# Side-chain substitutions in a minibinder against an MSMEG_0570 family protein

The target is an MSMEG_0570 family nitrogen starvation response protein from Gammaproteobacteria.

Target sequence: MPEVRFRVRWPDHQQTLCYSPSSTIKDALRLNHPYGVSEFVQRCTAALEHASARVAQKYGMGCGQALAQITVIQSRARPFMDDPDARITVEHFED

Starting binder: SNAEALRALFETYRRALEHPEDEALVRAALSYSVMMFEYTLREQGETPEERRAIIEVLERYRRQFYERVDDATSDSVRRLVEERIREMRRAAQ

The two are predicted to dock like this:
């Protein structure tokens, strides 16, 4: 599956460009849907770990860029984790 | 492109894991991984906190590779890569 990038709008209105080594992340994230912070992090983590595991099945080692992306998402989410009204949205997939 | 560079890295890991006694292949895989770490930091690490977090993840990833090849890899290769990682960590502060 080809890699894809996705644009994320954070609760403070910042936008970041995130990376996945597999377009299968499109199956985990709906466009223009306001996710709660914990759910967004969980969906991204699961999808990126899955993508990395598929790389590991083929090559013996997973995808370091995917693992780094998980960490960046967790770091950016941290200020909002205690806000039950905070929402995160995927605004665009770029291939 | 990034996709081409990643494929080359993954293929080099595969070859090194198939022939862990081949120090040149193990060294090549580690060299590629350092290059991809640097690229990842440039593309994803916007703040010092993010850069430190990325380095921690990539160090764990590198250690998983070492564990799969450890009895065949010379200490000199391991030390060289560890020094390179320390340099990246200092630069990321």
């Amino acid at each position: 599956m080809p890699e894809v990038r996705f644009r994320v709008r954070w609760p403070d209105h910042q936008q970041t460009l995130c990376y996945s080594p597999s377009s299968t992340i499109k199956d985990a994230l709906r466009l223009n849907h306001p996710y709660g912070v914990s759910e967004f992090v969980q969906r991204c983590t699961a999808a990126l770990e899955h993508a990395s595991a598929r790389v590991a099945q083929k090559y013996g080692m997973g995808c370091g860029q995917a693992l780094a992306q998980i960490t960046v998402i967790q770091s950016r989410a941290r200020p909002f984790m205690d806000d039950p009204d905070a929402r995160i949205t995927v605004e665009h997939f770029e291939d | 492109s990034n996709a081409e560079a990643l494929r080359a890295l993954f293929e080099t890991y595969r070859r090194a894991l198939e022939h862990p006694e081949d120090e040149a292949l193990v060294r090549a895989a580690l060299s590629y991984s350092v290059m991809m770490f640097e690229y990842t930091l440039r593309e994803q690490g916007e703040t010092p906190e993010e850069r430190r977090a990325i380095i921690e993840v990539l160090e764990r990833y590198r250690r998983q590779f070492y564990e799969r090849v450890d009895d065949a890899t010379s200490d000199s290769v391991r030390r060289l890569v560890e020094e390179r990682i320390r340099e990246m960590r200092r630069a990321a502060q």

Every structure and binding effect described here is a computed prediction, not a measurement.

## 1. N2T and V57S

With N2T and V57S, predicted affinity falls. In helix 1, binder Asn2 hydrogen-bonds to target Glu3 and Gln65, whereas threonine bonds to Arg5. In helix 3, serine gives up valine's packing against target Leu67 and Thr71 for contact with Ala68 and a hydrogen bond to Thr71, perhaps a poor trade for nonpolar cover.

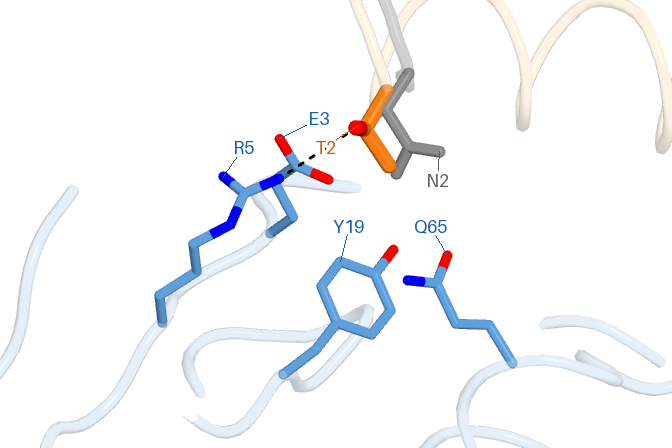
N2T near target Glu3, Arg5 and Gln65, with the old side chain gray, the new one orange and target residues blue. In every panel, a dashed line is a polar contact in that particular model; the description keeps to bonds found in a majority of the models.

## 2. R7V and E50W

This design is predicted to bind much more weakly than the starting binder. Valine loses binder Arg7's faint contact with target Tyr59. Glu50 only grazes target Val72, Ser75 and Arg76, while tryptophan lies against Ala68, Gln69 and Val72. Binder Gln44 loses its hold on Gln69, suggesting that the bulky ring displaces a useful neighbor.

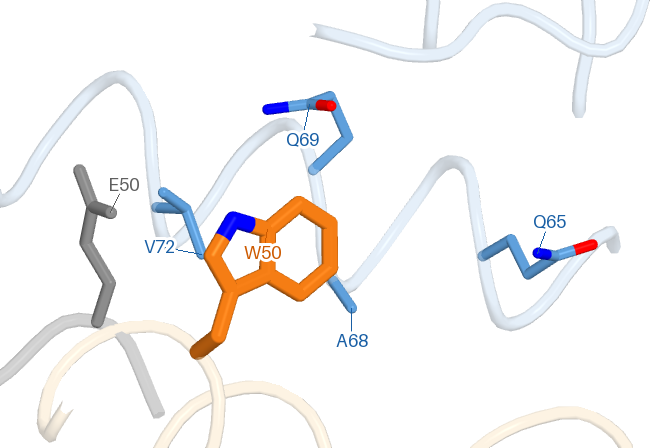
E50W beside target Ala68, Gln69 and Val72, with the old binder laid onto the new pose.

## 3. R14Y and I54T

Predicted affinity falls sharply with R14Y and I54T, and the binder cannot be placed reliably. Binder Arg14 originally rests against target Tyr59, and Ile54 against Ala68 and Val72. Threonine is smaller and more polar, so it may suit that nonpolar patch poorly, although either substitution could be responsible.

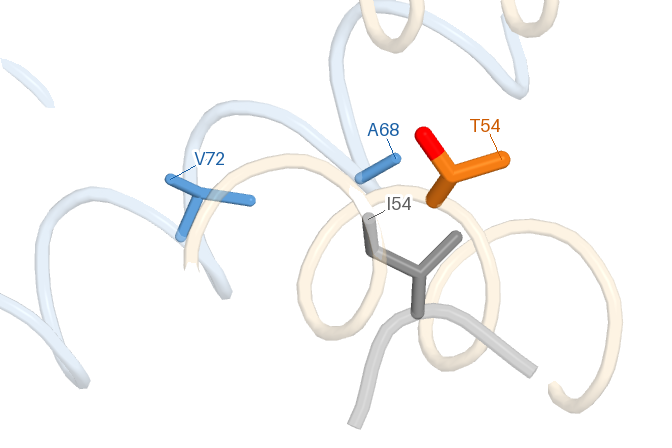
I54T laid onto the earlier pose beside target Ala68 and Val72.

## 4. L6Q and Y61M

Together, L6Q and Y61M raise predicted affinity. Binder Gln6 keeps leucine's contact with target Gln65 and adds a hydrogen bond to it. At binder position 61, methionine gives up tyrosine's hydrogen bond to the target Gly62 backbone, but keeps the packing against target Met61, Gly62, Gly64 and Leu67 and adds Cys63. A flexible chain may follow this glycine-rich surface better than a rigid ring. This design becomes the running best.

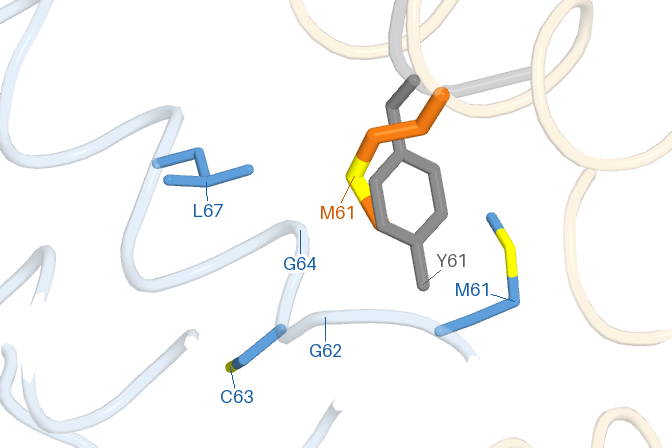
Y61M against target Met61, Gly62, Cys63, Gly64 and Leu67.

## 5. E46D and V57I

The pair E46D and V57I is predicted to bind more weakly than design 4. In a binder loop, Asp46 forms a salt bridge with target Arg76, where glutamate had no lasting contact. Ile57 keeps valine's contact with target Leu67 but loses Thr71. Both serine and isoleucine have now appeared in poorer designs, hinting that valine fits this site closely.

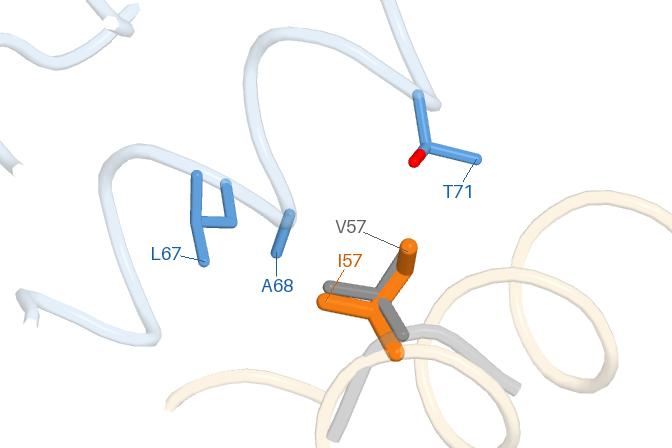
V57I beside target Leu67, Ala68 and Thr71.

## 6. F10R, A53L and L58Y

Predicted affinity rises with F10R, A53L and L58Y. Binder Arg10, whose long stem can serve as a nonpolar surface, retains phenylalanine's packing against target Val55 and Tyr59 but loses Cys63. Leu53 meets target Thr71, as alanine did. Tyr58 keeps leucine's contact with target Gly64 and adds a hydrogen bond to the Gln65 backbone. Binder Glu43 also engages target Arg5 and Gln65. The credit cannot be divided, and all three substitutions join the running best.

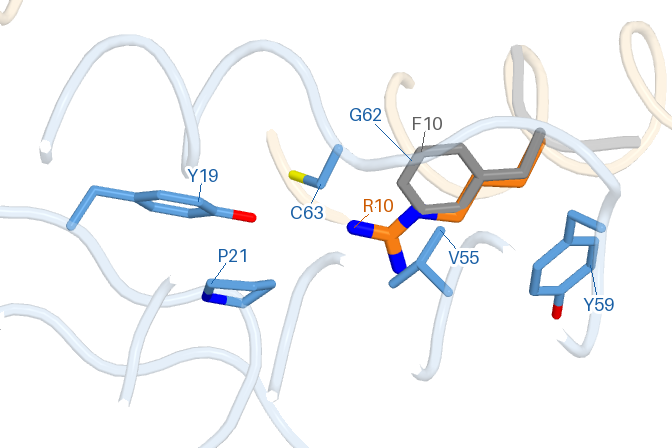
F10R near target Val55, Tyr59 and Cys63.

## 7. Q6V and Q44S

Compared with design 6, Q6V with Q44S lowers predicted affinity. Valine cannot make binder Gln6's hydrogen bond to target Gln65. From helix 2, Gln44 bonds to the backbone of target Gln65 and Gln69 and lies against Ala68 and Gln69. Serine merely brushes Gln69 and Val72, so it is probably too short to do the same job.

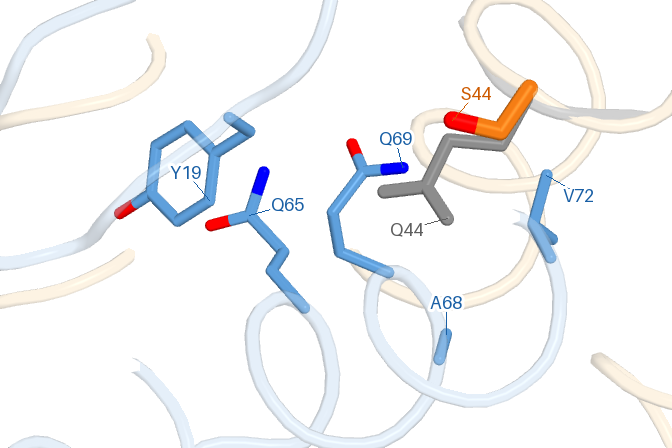
Q44S near target Gln65, Ala68, Gln69 and Val72.

## 8. E11W, E43R and Y58A

Predicted affinity is essentially unchanged by E11W, E43R and Y58A. Binder Trp11 contacts target Tyr59, as glutamate did. Arg43 replaces a salt bridge to target Arg5 with a like charge and loses the bond to Gln65, while Ala58 gives up tyrosine's contacts. Binder Phe37 now meets target Gly64, but the contacts do not explain why the losses cost so little. Design 6 remains the running best.

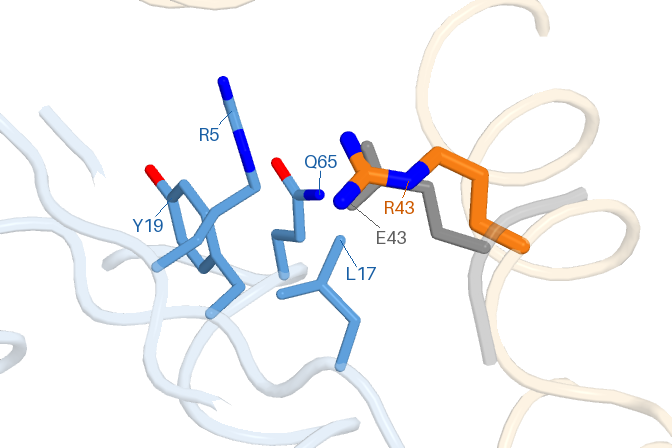
E43R near target Arg5, Tyr19 and Gln65.

## 9. Q64F and R68Q

With Q64F and R68Q, the binder is predicted to bind far more weakly, and its placement becomes uncertain. Binder Gln64 scarcely reaches target Met61, but Arg68 hydrogen-bonds to the Gly60 backbone. The shorter glutamine may miss that bond, or phenylalanine may crowd the target loop.

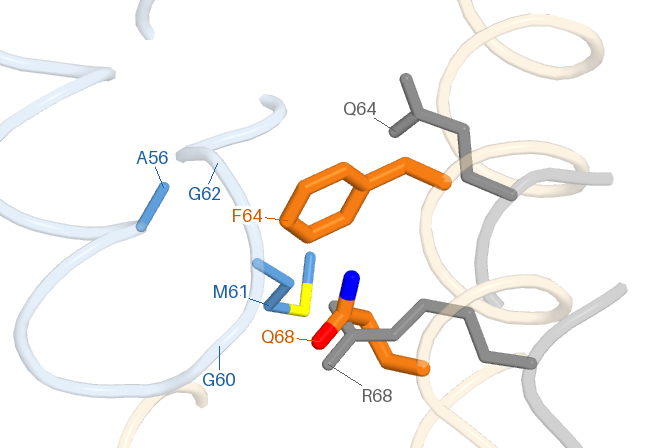
Q64F and R68Q near target Gly60, Met61 and Gly62.

## 10. M35A and M36D

The helix 2 substitutions M35A and M36D are predicted to tighten binding. Binder position 35 has no stable target contact before or after. Met36 only skims target Gln65, whereas aspartate hydrogen-bonds to it, a natural pairing of carboxylate and amide. Binder Tyr39 gains contacts with target Arg5 and Gln65, while Gln6 loses its bond to Gln65 and Glu43 its salt bridge to Arg5. This design becomes the running best.

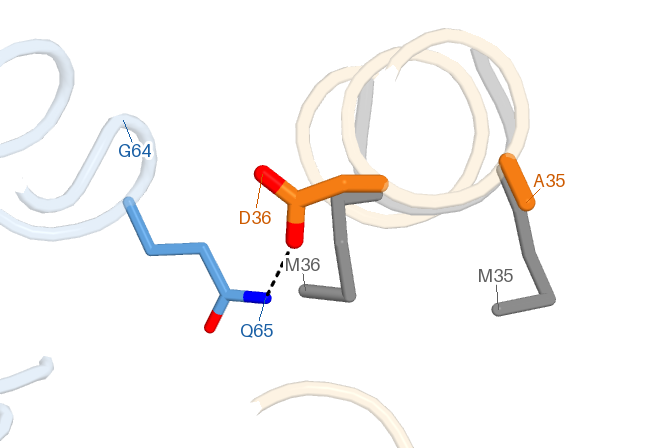
M36D and M35A near target Gly64 and Gln65.

## 11. R10F and I55F

Against design 10, R10F and I55F leave predicted affinity about level. Binder Phe10 covers target Val55 and Tyr59, as arginine does, and regains Cys63. Neither residue at binder position 55 engages the target. The salt bridges from binder Glu46 and Glu50 to target Arg76 disappear, with no evident net cost. Position 10 seems to accept either large side chain, and design 10 stays.

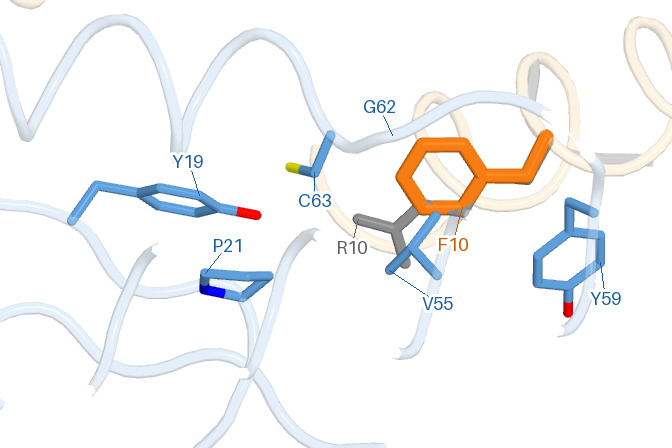
R10F near target Val55, Tyr59 and Cys63.

## 12. R14F and I54W

Predicted affinity falls steeply with R14F and I54W, leaving no dependable model of the complex. In the running best, binder Arg14 lies against target Tyr59, their backbones hydrogen-bonded, and Ile54 touches Val72. A ring at either position may be too broad to preserve this close approach.

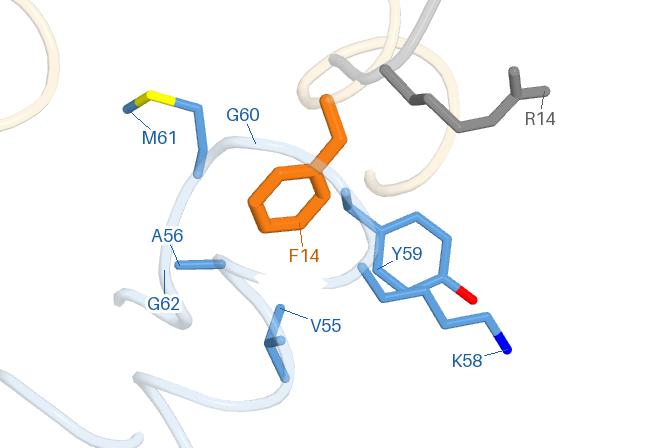
R14F laid onto the earlier pose near target Lys58, Tyr59 and Gly60.

## 13. D36T and F65Y

Combining D36T and F65Y gives much weaker predicted binding. Binder Thr36 loses aspartate's hydrogen bond to target Gln65, although Gln6 regains its own. Tyr65 contacts target Met61 as phenylalanine did, but brings a hydroxyl toward a nonpolar partner. These modest changes do not clearly account for so large a fall.

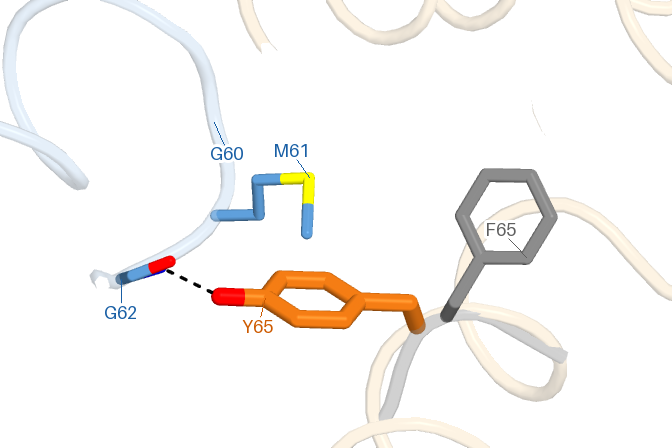
F65Y beside target Gly60, Met61 and Gly62.

## 14. R14Y and Y58R

The design carrying R14Y and Y58R is predicted to bind far more weakly and has no trustworthy placement. It replaces binder Arg14, which meets target Tyr59, and Tyr58, which meets Gly64 and the Gln65 backbone. Design 8 tolerated the loss of Tyr58, so suspicion falls on another ring at position 14, though arginine at 58 may do its own harm.

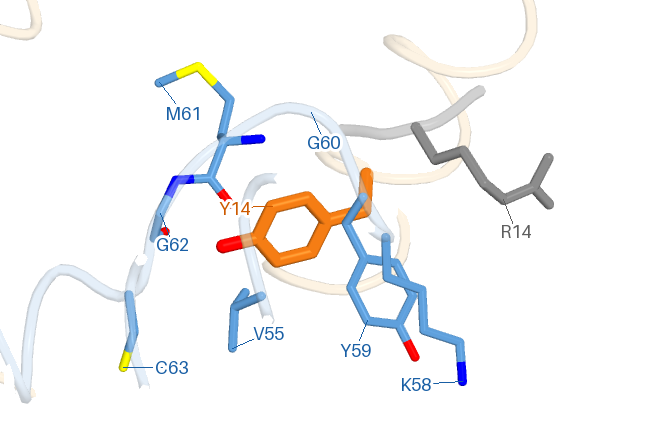
R14Y laid onto the earlier pose near target Lys58, Tyr59 and Gly60.

## 15. R10G and E50L

R10G and E50L bring a large fall in predicted affinity, and the binding geometry is unresolved. Glycine removes the binder side chain covering target Val55 and Tyr59 and may destabilize helix 1. Leucine could in principle keep binder Glu50's contact with target Val72, but not its salt bridge to Arg76.

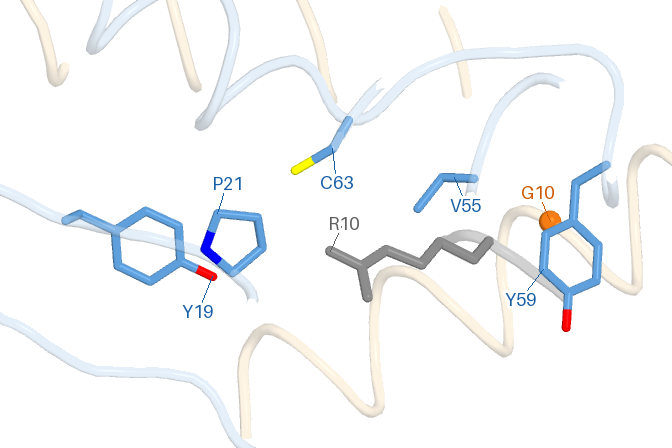
R10G near target Val55, Tyr59 and Cys63.

## 16. Q6L and Y58P

Predicted binding is much weaker with Q6L and Y58P, and no reliable complex emerges. Binder Gln6 now only brushes target Tyr19, Cys63 and Gln65, and leucine occupied this position at the start. Proline is the likelier cause: besides removing Tyr58's contacts with target Gly64 and Gln65, it interrupts the backbone hydrogen bonding of helix 3.

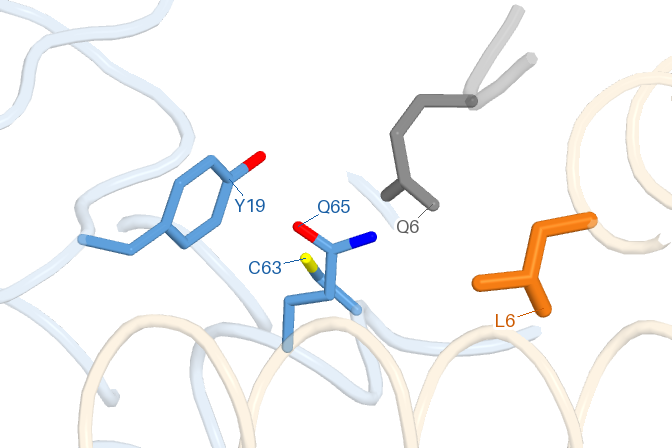
Q6L laid onto the earlier pose near target Tyr19, Cys63 and Gln65.

## 17. R10F, E50A and I54V

With R10F, E50A and I54V, predicted affinity falls markedly and the binder's position is uncertain. Phe10 was tolerated in design 11, which points to the other substitutions. Both shorten binder side chains that cover target Val72, and alanine also removes the charge facing Arg76.

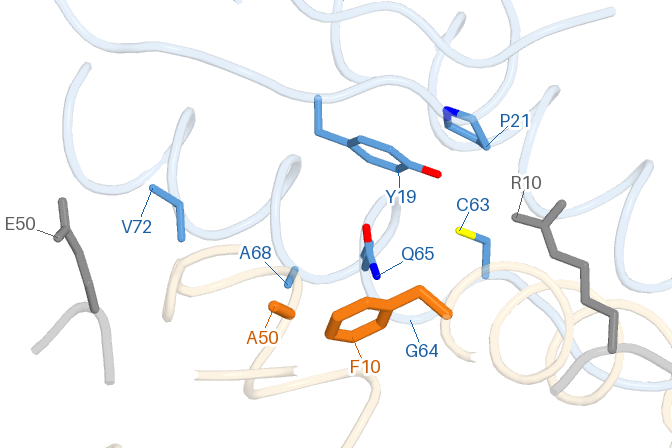
R10F and E50A laid onto the earlier pose, with target Tyr19, Cys63, Ala68 and Val72.

## 18. R7E, R10F and E50A

The combination of R7E, R10F and E50A is predicted to bind far more weakly, with no credible placement. Binder Arg7 has no persistent target contact, and Ile54 is intact. The loss of Glu50, shared with design 17, is therefore a plausible cause, though the charge reversal may contribute. Since design 11 managed without Glu50's salt bridge to target Arg76, that bond alone is an unlikely explanation.

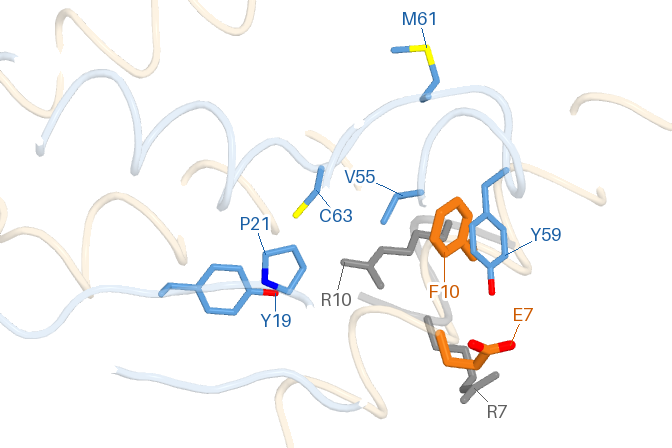
R10F and R7E laid onto the earlier pose near target Val55, Tyr59 and Cys63.

## What the target wants from a binder

Design 10 is the best overall and is predicted to bind much more tightly than the starting binder. It carries L6Q, F10R, M35A, M36D, A53L, L58Y and Y61M.

Final binder: SNAEAQRALRETYRRALEHPEDEALVRAALSYSVADFEYTLREQGETPEERRLIIEVYERMRRQFYERVDDATSDSVRRLVEERIREMRRAAQ

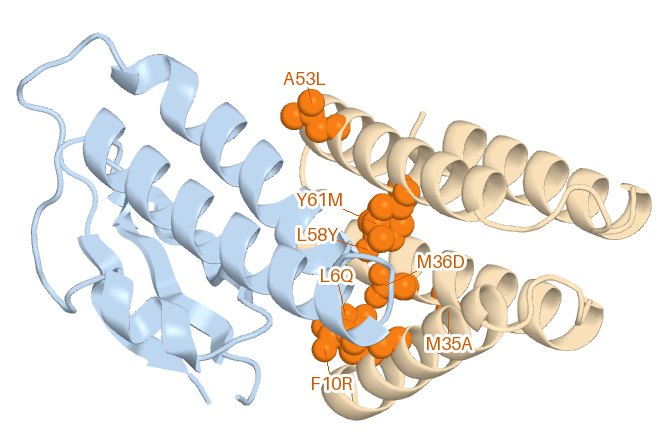
The final complex, with the target pale blue, the binder pale orange and side chains that differ from the start as orange spheres.

The predictions favor close cover of the target surface from Val55 to Val72. On binder helix 1, that means a large side chain, arginine or phenylalanine, at position 10 against target Val55 and Tyr59, with Arg14 also on Tyr59. On helix 3, they favor Ile54 on target Val72, compact Val57 on Leu67, flexible methionine at 61 across the glycine-rich stretch, and Phe65 on target Met61. Tyr58 adds a backbone hydrogen bond but appears dispensable.

Polar contacts complete the preferred arrangement: binder Asp36 to target Gln65, the long Gln44 to the backbone of Gln65 and Gln69, Arg68 to the Gly60 backbone, and Glu50 beside Val72 and Arg76.

Because the substitutions came in groups, these preferences remain inferences. The predictions argue against aromatic rings at binder position 14, replacing Glu50 or Ile54, shortening Gln44 or Arg68, and placing glycine at 10 or proline at 58 within the contact helices.